# Shaping a minibinder against a DUF192 protein

A tryptophan, the largest of the standard side chains, sits on a helix of the target, a DUF192 domain-containing protein from Stenotrophomonas. Arginines and hydrophobic loop residues lie nearby. The binder is an 86-residue miniprotein that brings a helix and a sheet to this site. Every complex here is a computer model, and every outcome is a prediction rather than a measurement.

Target sequence: MQRLALYRQGHCLLADVGHARRWHQRARGLLLRAPLQPGQGLLIEPCASVHTCFMGYALDLVFLDRAQRVLGWRENLPPWRAAGLRGAHATLELPAGSLIGLGLQIGQALHWQPSPPAPSTDATDMETP

Starting binder: NKVEEETVTVEIDLNLVGDKYVAALIALDGFTMTIELDDGEIVEVKIELVKADEKNKIYTLKFSYEDKNGDIKIFLMTIRLVDLNQ

Predicted structure:
């Protein structure tokens, strides 16, 4: 799974975002995943809706269009719920409470860059759960 | 008809997910969802619990779909729940 960093106007907001694009990464990310840790996220693309049917924890969500502009968000979506936004192309999942610090605005363009590789002791640490 | 299969094994810390995670794994048996592929094709992904070893905390989920050409894609995920609090 590719790792991304989220930028807004040159500022790094999140350093460790998984980019779920393959069909099984997206299916797994929508239904069955280990809890995201602080500073982590999961960008599911394409994705316009999310389920929490199998998890014991809440999520913050950001809905993005094809130009990576913020269409809306949902804070603290509890377990056993779904949320989506018509017209969304991608959904960013974050630990609950993450949106408080991000200061997002509707229509704001977000910029993704490849995450810097971890300081190399060996190139074998490429897979995360 | 082609069949493509990919497998992964993951260890998940029981202390992070709790007991409700096992109930969720079991509840996913027979669940379906739609996924849009990169070419715009919409497919129905089926999820099946194909192994449940409750004593060893090992569970295998099969994700699969059939595309418009009749080709079958399979992803097997084996989850080992471990107590990493040592």
């Amino acid at each position: 799974m590719q790792r991304l960093a989220l930028y807004r106007q040159g500022h790094c907001l999140l350093a460790d975002v998984g980019h779920a694009r393959r069909w099984h990464q997206r299916a797994r990310g929508l239904l069955l995943r280990a809890p995201l840790q602080p500073g982590q996220g999961l960008l599911i693309e394409p994705c316009a809706s999310v389920h929490t049917c199998f998890m014991g924890y809440a999520l913050d969500l950001v809905f993005l269009d094809r130009a990576q502009r913020v269409l809306g968000w949902r804070e603290n979506l509890p377990p056993w719920r779904a949320a989506g936004l018509r017209g969304a192309h991608a959904t960013l999942e974050l630990p609950a409470g993450s949106l408080i610090g991000l200061g997002l605005q509707i229509g704001q363009a977000l910029h993704w860059q490849p995450s810097p590789p971890a300081p190399s002791t060996d190139a074998t640490d490429m897979e995360t759960p | 008809n082609k069949v493509e299969e990919e497998t992964v094994t993951v260890e998940i810390d029981l202390n992070l997910v709790g007991d409700k995670y096992v109930a969720a794994l079991i509840a996913l048996d027979g669940f379906t969802m739609t996924i849009e592929l990169d070419d715009g094709e919409i497919v129905e992904v089926k999820i099946e619990l194909v192994k449940a070893d409750e004593k060893n905390k090992i569970y295998t989920l099969k994700f699969s779909y059939e595309d418009k050409n009749g080709d079958i894609k399979i992803f097997l995920m084996t989850i080992r729940l471990v107590d990493l609090n040592q």

Each variant carries one or more binder mutations and is compared with the baseline, the best design so far.

## The sheet and the target's helix

Problem. True or false: p.Phe31Met/p.Lys73Tyr/p.Phe75Ile is predicted to outperform the baseline in binding the target.

Solution. False, it is predicted to underperform badly. In the baseline, binder Phe31 rests against target Leu31, while binder Lys73 and Phe75 flank target Trp23, with Phe75 also reaching His24. The variant has no reliable placement. Losing aromatic surface may matter, but the mutations cannot be judged separately.

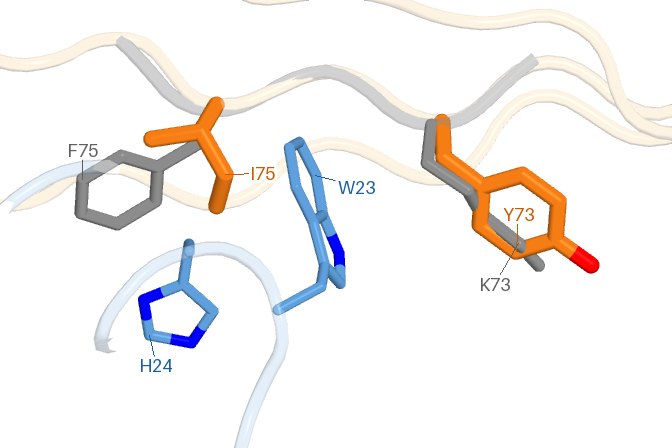
p.Phe75Ile and p.Lys73Tyr beside target Trp23 and His24, with old side chains gray, new ones orange and target residues blue. Each close-up shows one of several predicted models, with close polar atoms joined by dashes; only those that persist from model to model count as bonds in the text.

Problem. Could you check whether p.Met33Ile gives the target a stronger predicted partner than the baseline?

Solution. No, an equivalent one, so methionine stays. On strand 2, Met33 touches target Ala27, Leu30 and Leu31. Isoleucine loses the alanine but keeps the leucines, suggesting that another hydrophobic side chain of similar size can serve.

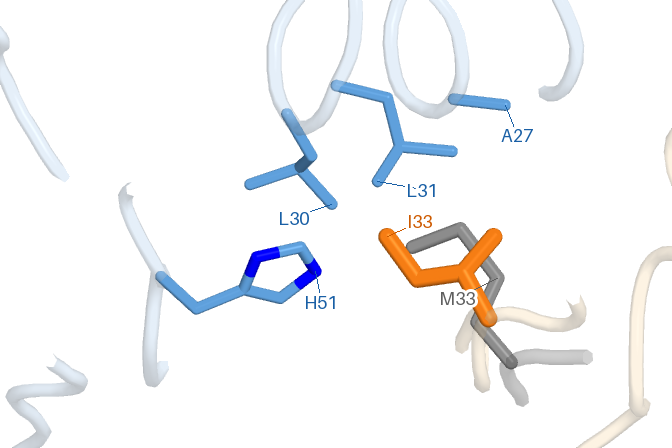
p.Met33Ile with target Ala27, Leu30, Leu31 and His51.

Problem. Is p.Leu25Tyr/p.Leu37Trp a stronger binder in the model?

Solution. No, it is predicted to be far weaker. Leu25 on the binder's helix meets target Leu32, and binder Leu37 grazes target Trp23 and Arg26. With both enlarged, the complex becomes uncertain. Crowding is plausible, though either ring could be responsible.

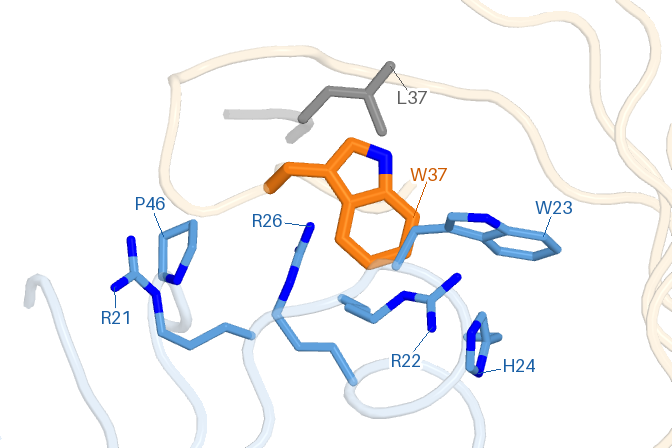
p.Leu37Trp, laid onto the baseline's pose, near target Trp23 and Arg26.

Problem. True or false: p.Glu6Asp/p.Phe31His is expected to bind better than the baseline.

Solution. False, it is expected to bind much worse. Glu6 on strand 1 forms a salt bridge with target Arg22, and binder Phe31 covers target Leu31. The variant finds no dependable arrangement. Aspartate has a shorter reach and histidine is more polar, so either might be at fault.

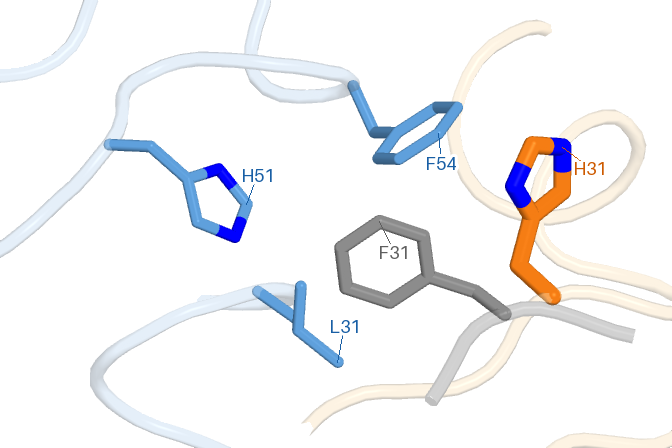
p.Phe31His with target Leu31, His51 and Phe54.

## The binder's helix and the target's loops

Problem. Does p.Ala24Arg/p.Met77Leu/p.Leu84Tyr give the target a stronger modelled partner?

Solution. Yes, a far stronger one, and it becomes the baseline. Binder Ala24 simply touches target Phe54, whereas arginine lies along Phe54 and Met55 and hydrogen-bonds to the Phe54 backbone. Binder Leu77 keeps methionine's contact with target Arg28, and position 84 makes no lasting contact either way. Binder Glu6 also gains a hydrogen bond to target His24. The arginine is a tempting explanation, but it is not tested alone.

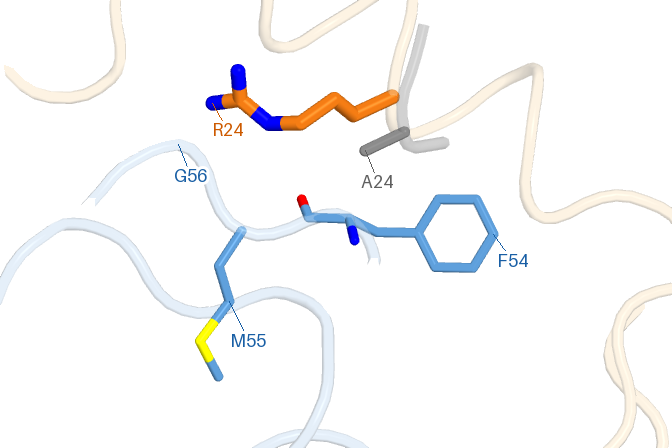
p.Ala24Arg with target Phe54, Met55 and Gly56.

Problem. Is the p.Leu28Phe variant predicted to be a stronger binder?

Solution. No, far weaker. From the binder's helix, Leu28 nestles among target Leu31, Leu32 and Phe54. Phenylalanine alone is enough to leave the docking unresolved. It is also hydrophobic, so its flat, rigid shape probably suits this spot less well than leucine's branched one.

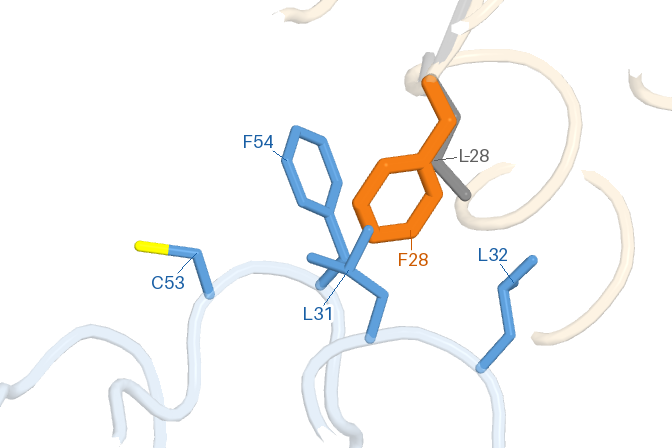
p.Leu28Phe, laid onto the baseline's pose, among target Leu31, Leu32, Cys53 and Phe54.

Problem. True or false: p.Tyr21Lys/p.Leu37Phe outperforms the baseline in predicted binding.

Solution. False, the two roughly tie, and the baseline stands. Binder position 21 only brushes target Leu32, as tyrosine or lysine. Binder Phe37 meets target Trp23 more fully than leucine does, but binder Arg24 loses its hydrogen bond and its contact with target Met55. Gains and losses may cancel.

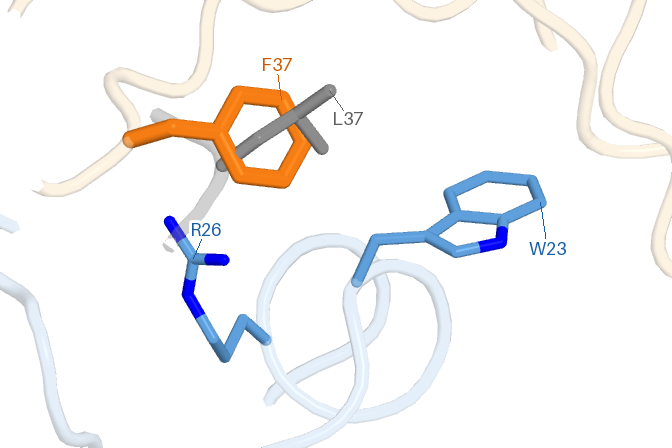
p.Leu37Phe with target Trp23 and Arg26.

Problem. Could you check whether p.Leu25Gln/p.Lys51Ser makes a stronger partner in the model?

Solution. Yes, a much stronger predicted partner, and both mutations carry forward. Binder Gln25 lies against target Leu32 as leucine does, and position 51 on strand 3 has no steady contact before or after. Elsewhere, binder Ile12 gains target Arg33 and binder Val45 gains target Ala27, while binder Phe31 and Met33 lose target Leu31. These shifts do not clearly explain so large a gain.

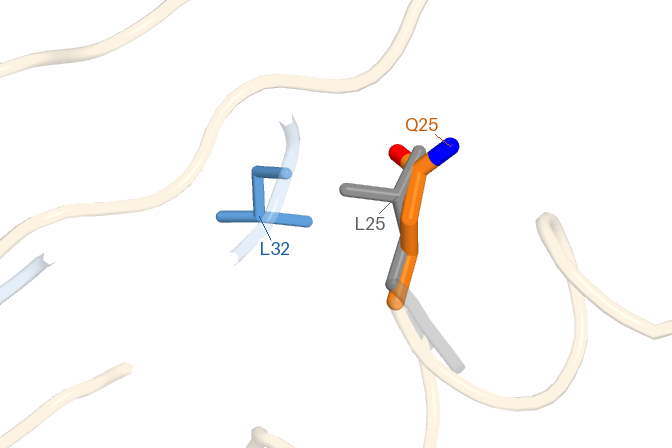
p.Leu25Gln beside target Leu32.

Problem. Is p.Leu28Phe/p.Ile35Glu/p.Leu77Ile expected to bind more strongly?

Solution. No, much more weakly. In the baseline, binder Leu28 touches target Leu32 and Phe54, binder Ile35 touches target Trp23 and Ala27, and binder Leu77 touches target Arg28 and Leu32. The variant cannot be placed with confidence. Glutamate puts charge on a hydrophobic face, but Phe28 is already harmful alone in an earlier baseline and could suffice.

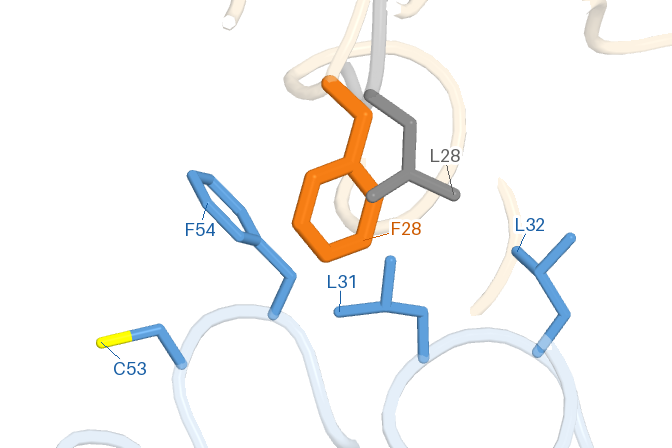
p.Leu28Phe with target Leu31, Leu32, Cys53 and Phe54.

## Charged and hydrophobic patches

Problem. True or false: p.Val10Glu is predicted to outperform the baseline.

Solution. True, and it becomes the baseline. On strand 1, Val10 touches Ala123 and Glu127 in the target's tail. Glutamate instead forms a salt bridge with target Arg28, and this charge pairing probably drives the gain. Binder Gln25 adds a hydrogen bond to the backbone of target Leu32, while binder Arg24 loses its bond to target Phe54.

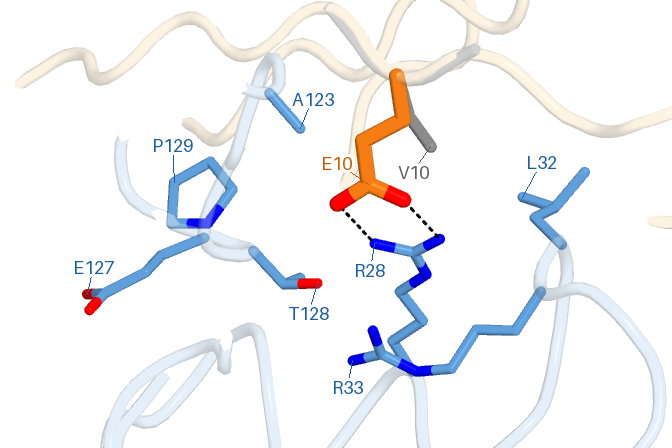
p.Val10Glu with target Arg28, Ala123 and Glu127.

Problem. Does p.Glu6Leu/p.Leu28Tyr offer the target a stronger computed partner?

Solution. No, a weaker one. Binder Leu6 touches target His24 but cannot reproduce glutamate's hydrogen bond there or its salt bridge with Arg22. Binder Tyr28 keeps target Leu31 and Phe54, loses Leu32 and hydrogen-bonds to the Cys53 backbone. The new bond apparently does not cover the losses.

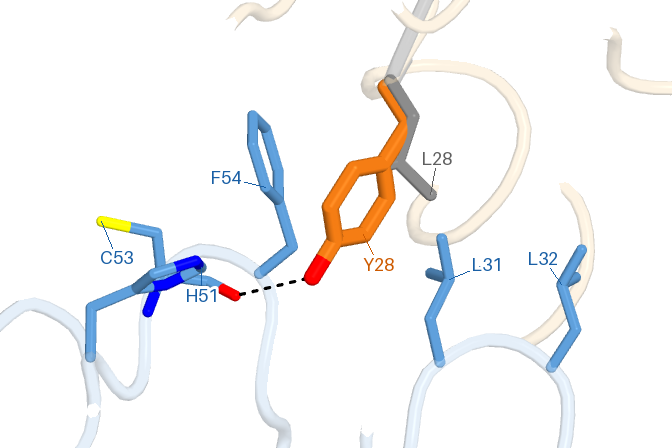
p.Leu28Tyr with target Leu31, Leu32, Cys53 and Phe54.

Problem. Is p.Leu16Tyr/p.Phe31Val a stronger binder by prediction?

Solution. No, it is weaker. Position 16, in a binder loop, only skims target Pro35 with either residue. Binder Phe31 now spans target His51, Cys53 and Phe54, of which valine reaches only Phe54. That lost coverage is the likelier cause, although it is not isolated.

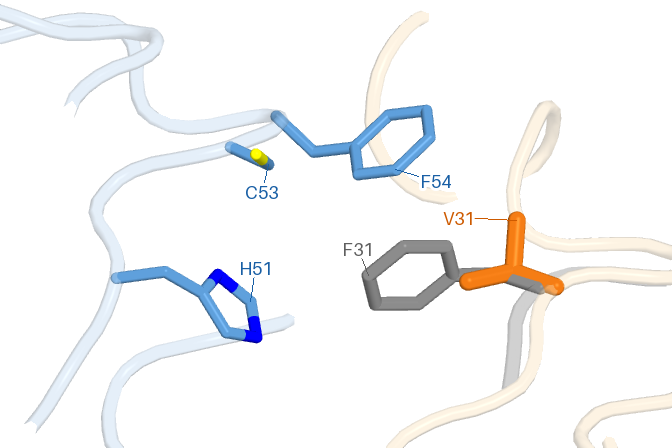
p.Phe31Val with target His51, Cys53 and Phe54.

Problem. True or false: p.Ala27Phe/p.Met33Ala should outperform the baseline in the model.

Solution. False, it is predicted to fall far short. The binder's Ala27 touches target Phe54, but its larger replacement holds no steady contact. Binder Ala33 keeps methionine's contact with target Ala27 and adds Leu31. Binder Glu6 and Gln25 lose their polar bonds to the target, suggesting that the size changes disturb the fit well beyond the mutated positions.

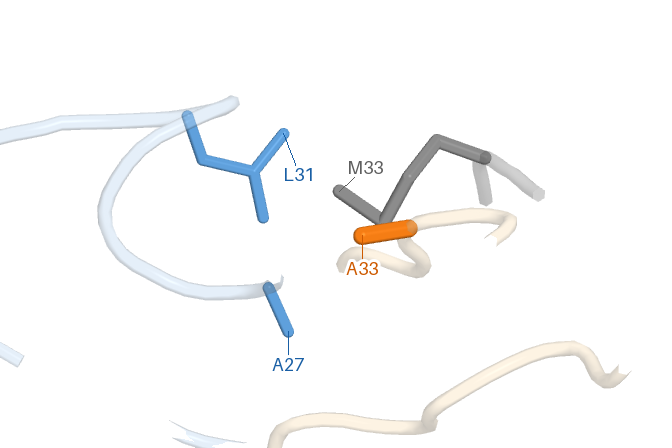
p.Met33Ala with target Ala27 and Leu31.

Problem. Could you check whether p.Phe63Glu yields a stronger predicted partner?

Solution. No, a weaker one. From strand 4, Phe63 spans target Trp23, Ala27, Arg28 and Leu32. Glutamate touches only Trp23 and His24 and forms no salt bridge with Arg28, while binder Glu6 loses its hydrogen bond. A nearby arginine seems insufficient reason to replace a well-surrounded ring with an acid.

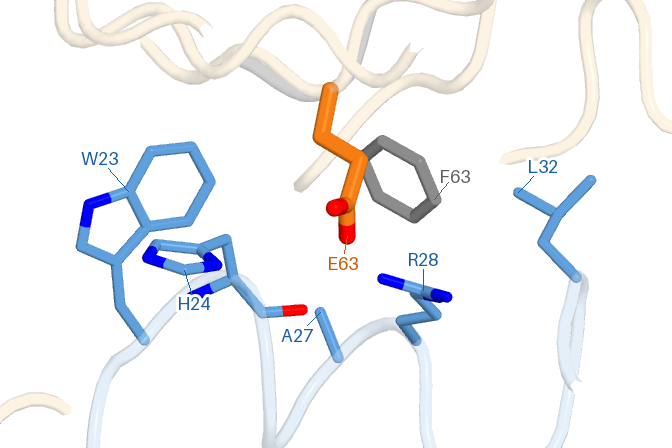
p.Phe63Glu with target Trp23, His24, Ala27, Arg28 and Leu32.

## Strand 1 and the target's Arg22

Problem. Is p.Glu6Leu on its own predicted to be a stronger binder?

Solution. No, far weaker. Leucine rests against target His24, giving up both the hydrogen bond to it and the salt bridge with Arg22. This isolates the value of Glu6, which probably lies in those bonds. The same mutation costs less alongside p.Leu28Tyr, so tyrosine may partly compensate, and not every ring at binder position 28 need be harmful.

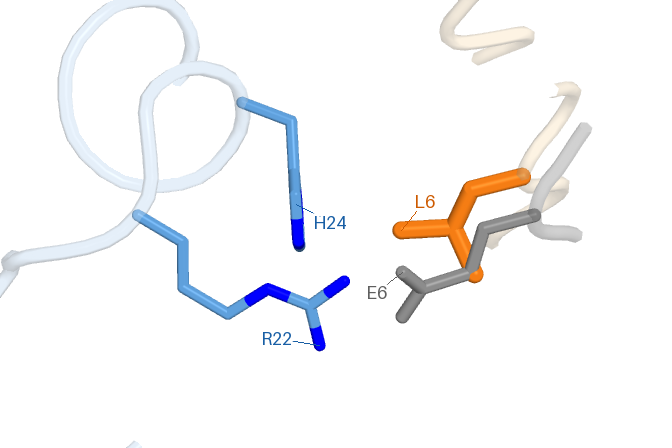
p.Glu6Leu with target Arg22 and His24.

Problem. True or false: p.Glu6Ala/p.Tyr21Trp/p.Ser64Gly is expected to beat the baseline.

Solution. False, its predicted binding is much poorer. Binder Trp21 keeps tyrosine's hydrogen bond to the backbone of target Arg33 and adds contact along Leu32, Arg33 and Ala34. Binder Gly64 loses serine's faint touch on target Trp23. Binder Ala6, like leucine, merely touches target His24, and the missing carboxylate plausibly outweighs the added surface.

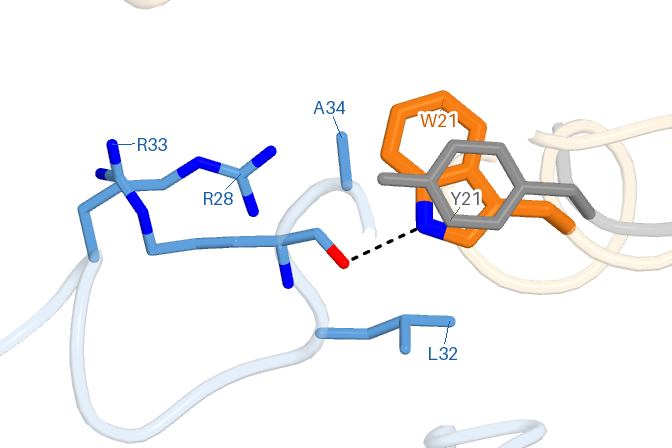
p.Tyr21Trp with target Arg28, Leu32, Arg33 and Ala34.

Problem. Does p.Glu6Trp/p.Phe63Asp give the target a stronger partner in the prediction?

Solution. No, a far weaker one, with no trustworthy binding arrangement. The variant removes both the acid that pairs with target Arg22 and the ring that spans target Trp23, Ala27, Arg28 and Leu32. Other single mutations at each position are unfavorable, so both changes may contribute.

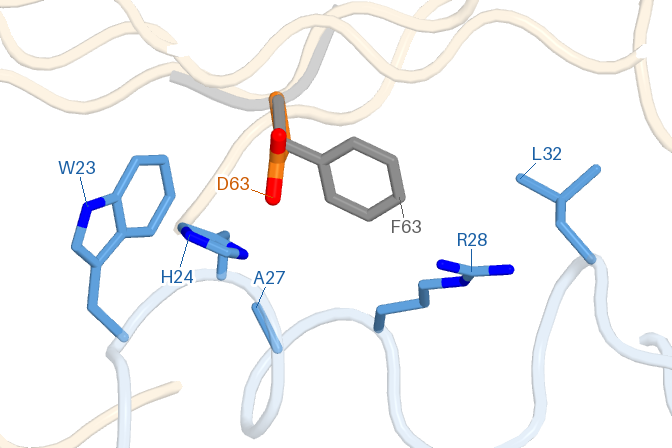
p.Phe63Asp, laid onto the baseline's pose, near target Trp23, Ala27, Arg28 and Leu32.

Problem. Is p.Glu6Lys/p.Leu28Phe/p.Tyr65Glu a stronger modelled binder?

Solution. No, it is much weaker, and the binder shifts on the target. Binder Lys6 brings positive charge close to target Arg22, replacing attraction with likely repulsion. Binder Phe28 keeps target Phe54 but trades Leu31 and Leu32 for Trp80. Binder Glu65 still touches target Trp23, as tyrosine does. The blame cannot be divided cleanly.

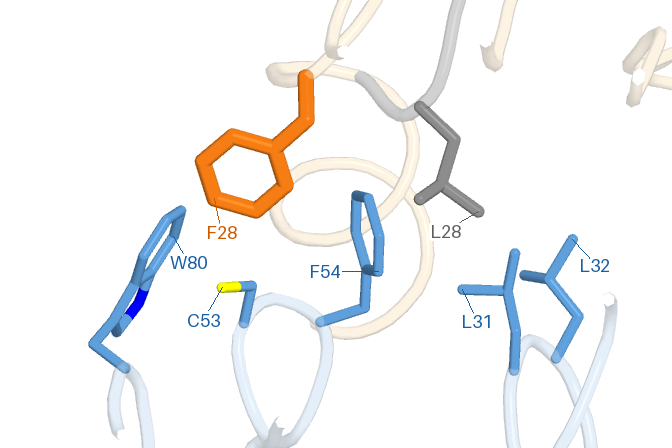
p.Leu28Phe with target Leu31, Leu32, Phe54 and Trp80.

## What the target wants from a binder

The best design carries p.Val10Glu/p.Ala24Arg/p.Leu25Gln/p.Lys51Ser/p.Met77Leu/p.Leu84Tyr. It is predicted to bind far better than the starting design, with a confidently modelled interface.

Final binder: NKVEEETVTEEIDLNLVGDKYVARQIALDGFTMTIELDDGEIVEVKIELVSADEKNKIYTLKFSYEDKNGDIKIFLLTIRLVDYNQ

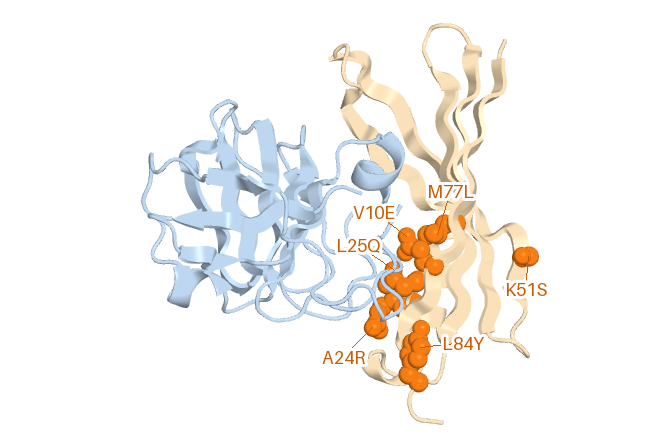
The final complex, with the target pale blue, the binder pale orange and the side chains that differ from the start as orange spheres.

The predictions favor glutamates at binder positions 6 and 10, the first facing target Arg22 and His24, the second facing Arg28. Alongside these they favor a largely hydrophobic sheet, with binder Ile35, Val45, Phe63, Tyr65 and Phe75 gathered around target Trp23. Position 63 does better with a ring than an acid, while position 33 accepts methionine or isoleucine in the starting design.

Toward the target's loops, the models favor binder Leu28 against target Leu31, Leu32 and Phe54, and binder Phe31 across target His51, Cys53 and Phe54. Binder Arg24 and Gln25 suit long, polar-tipped side chains, though each arrives with other mutations and neither earns sole credit.

The predictions argue against removing or reversing the charge at binder position 6, placing phenylalanine at 28 or putting an acid at 63. With less certainty, they also discourage shrinking binder Phe31 or enlarging binder Ala27.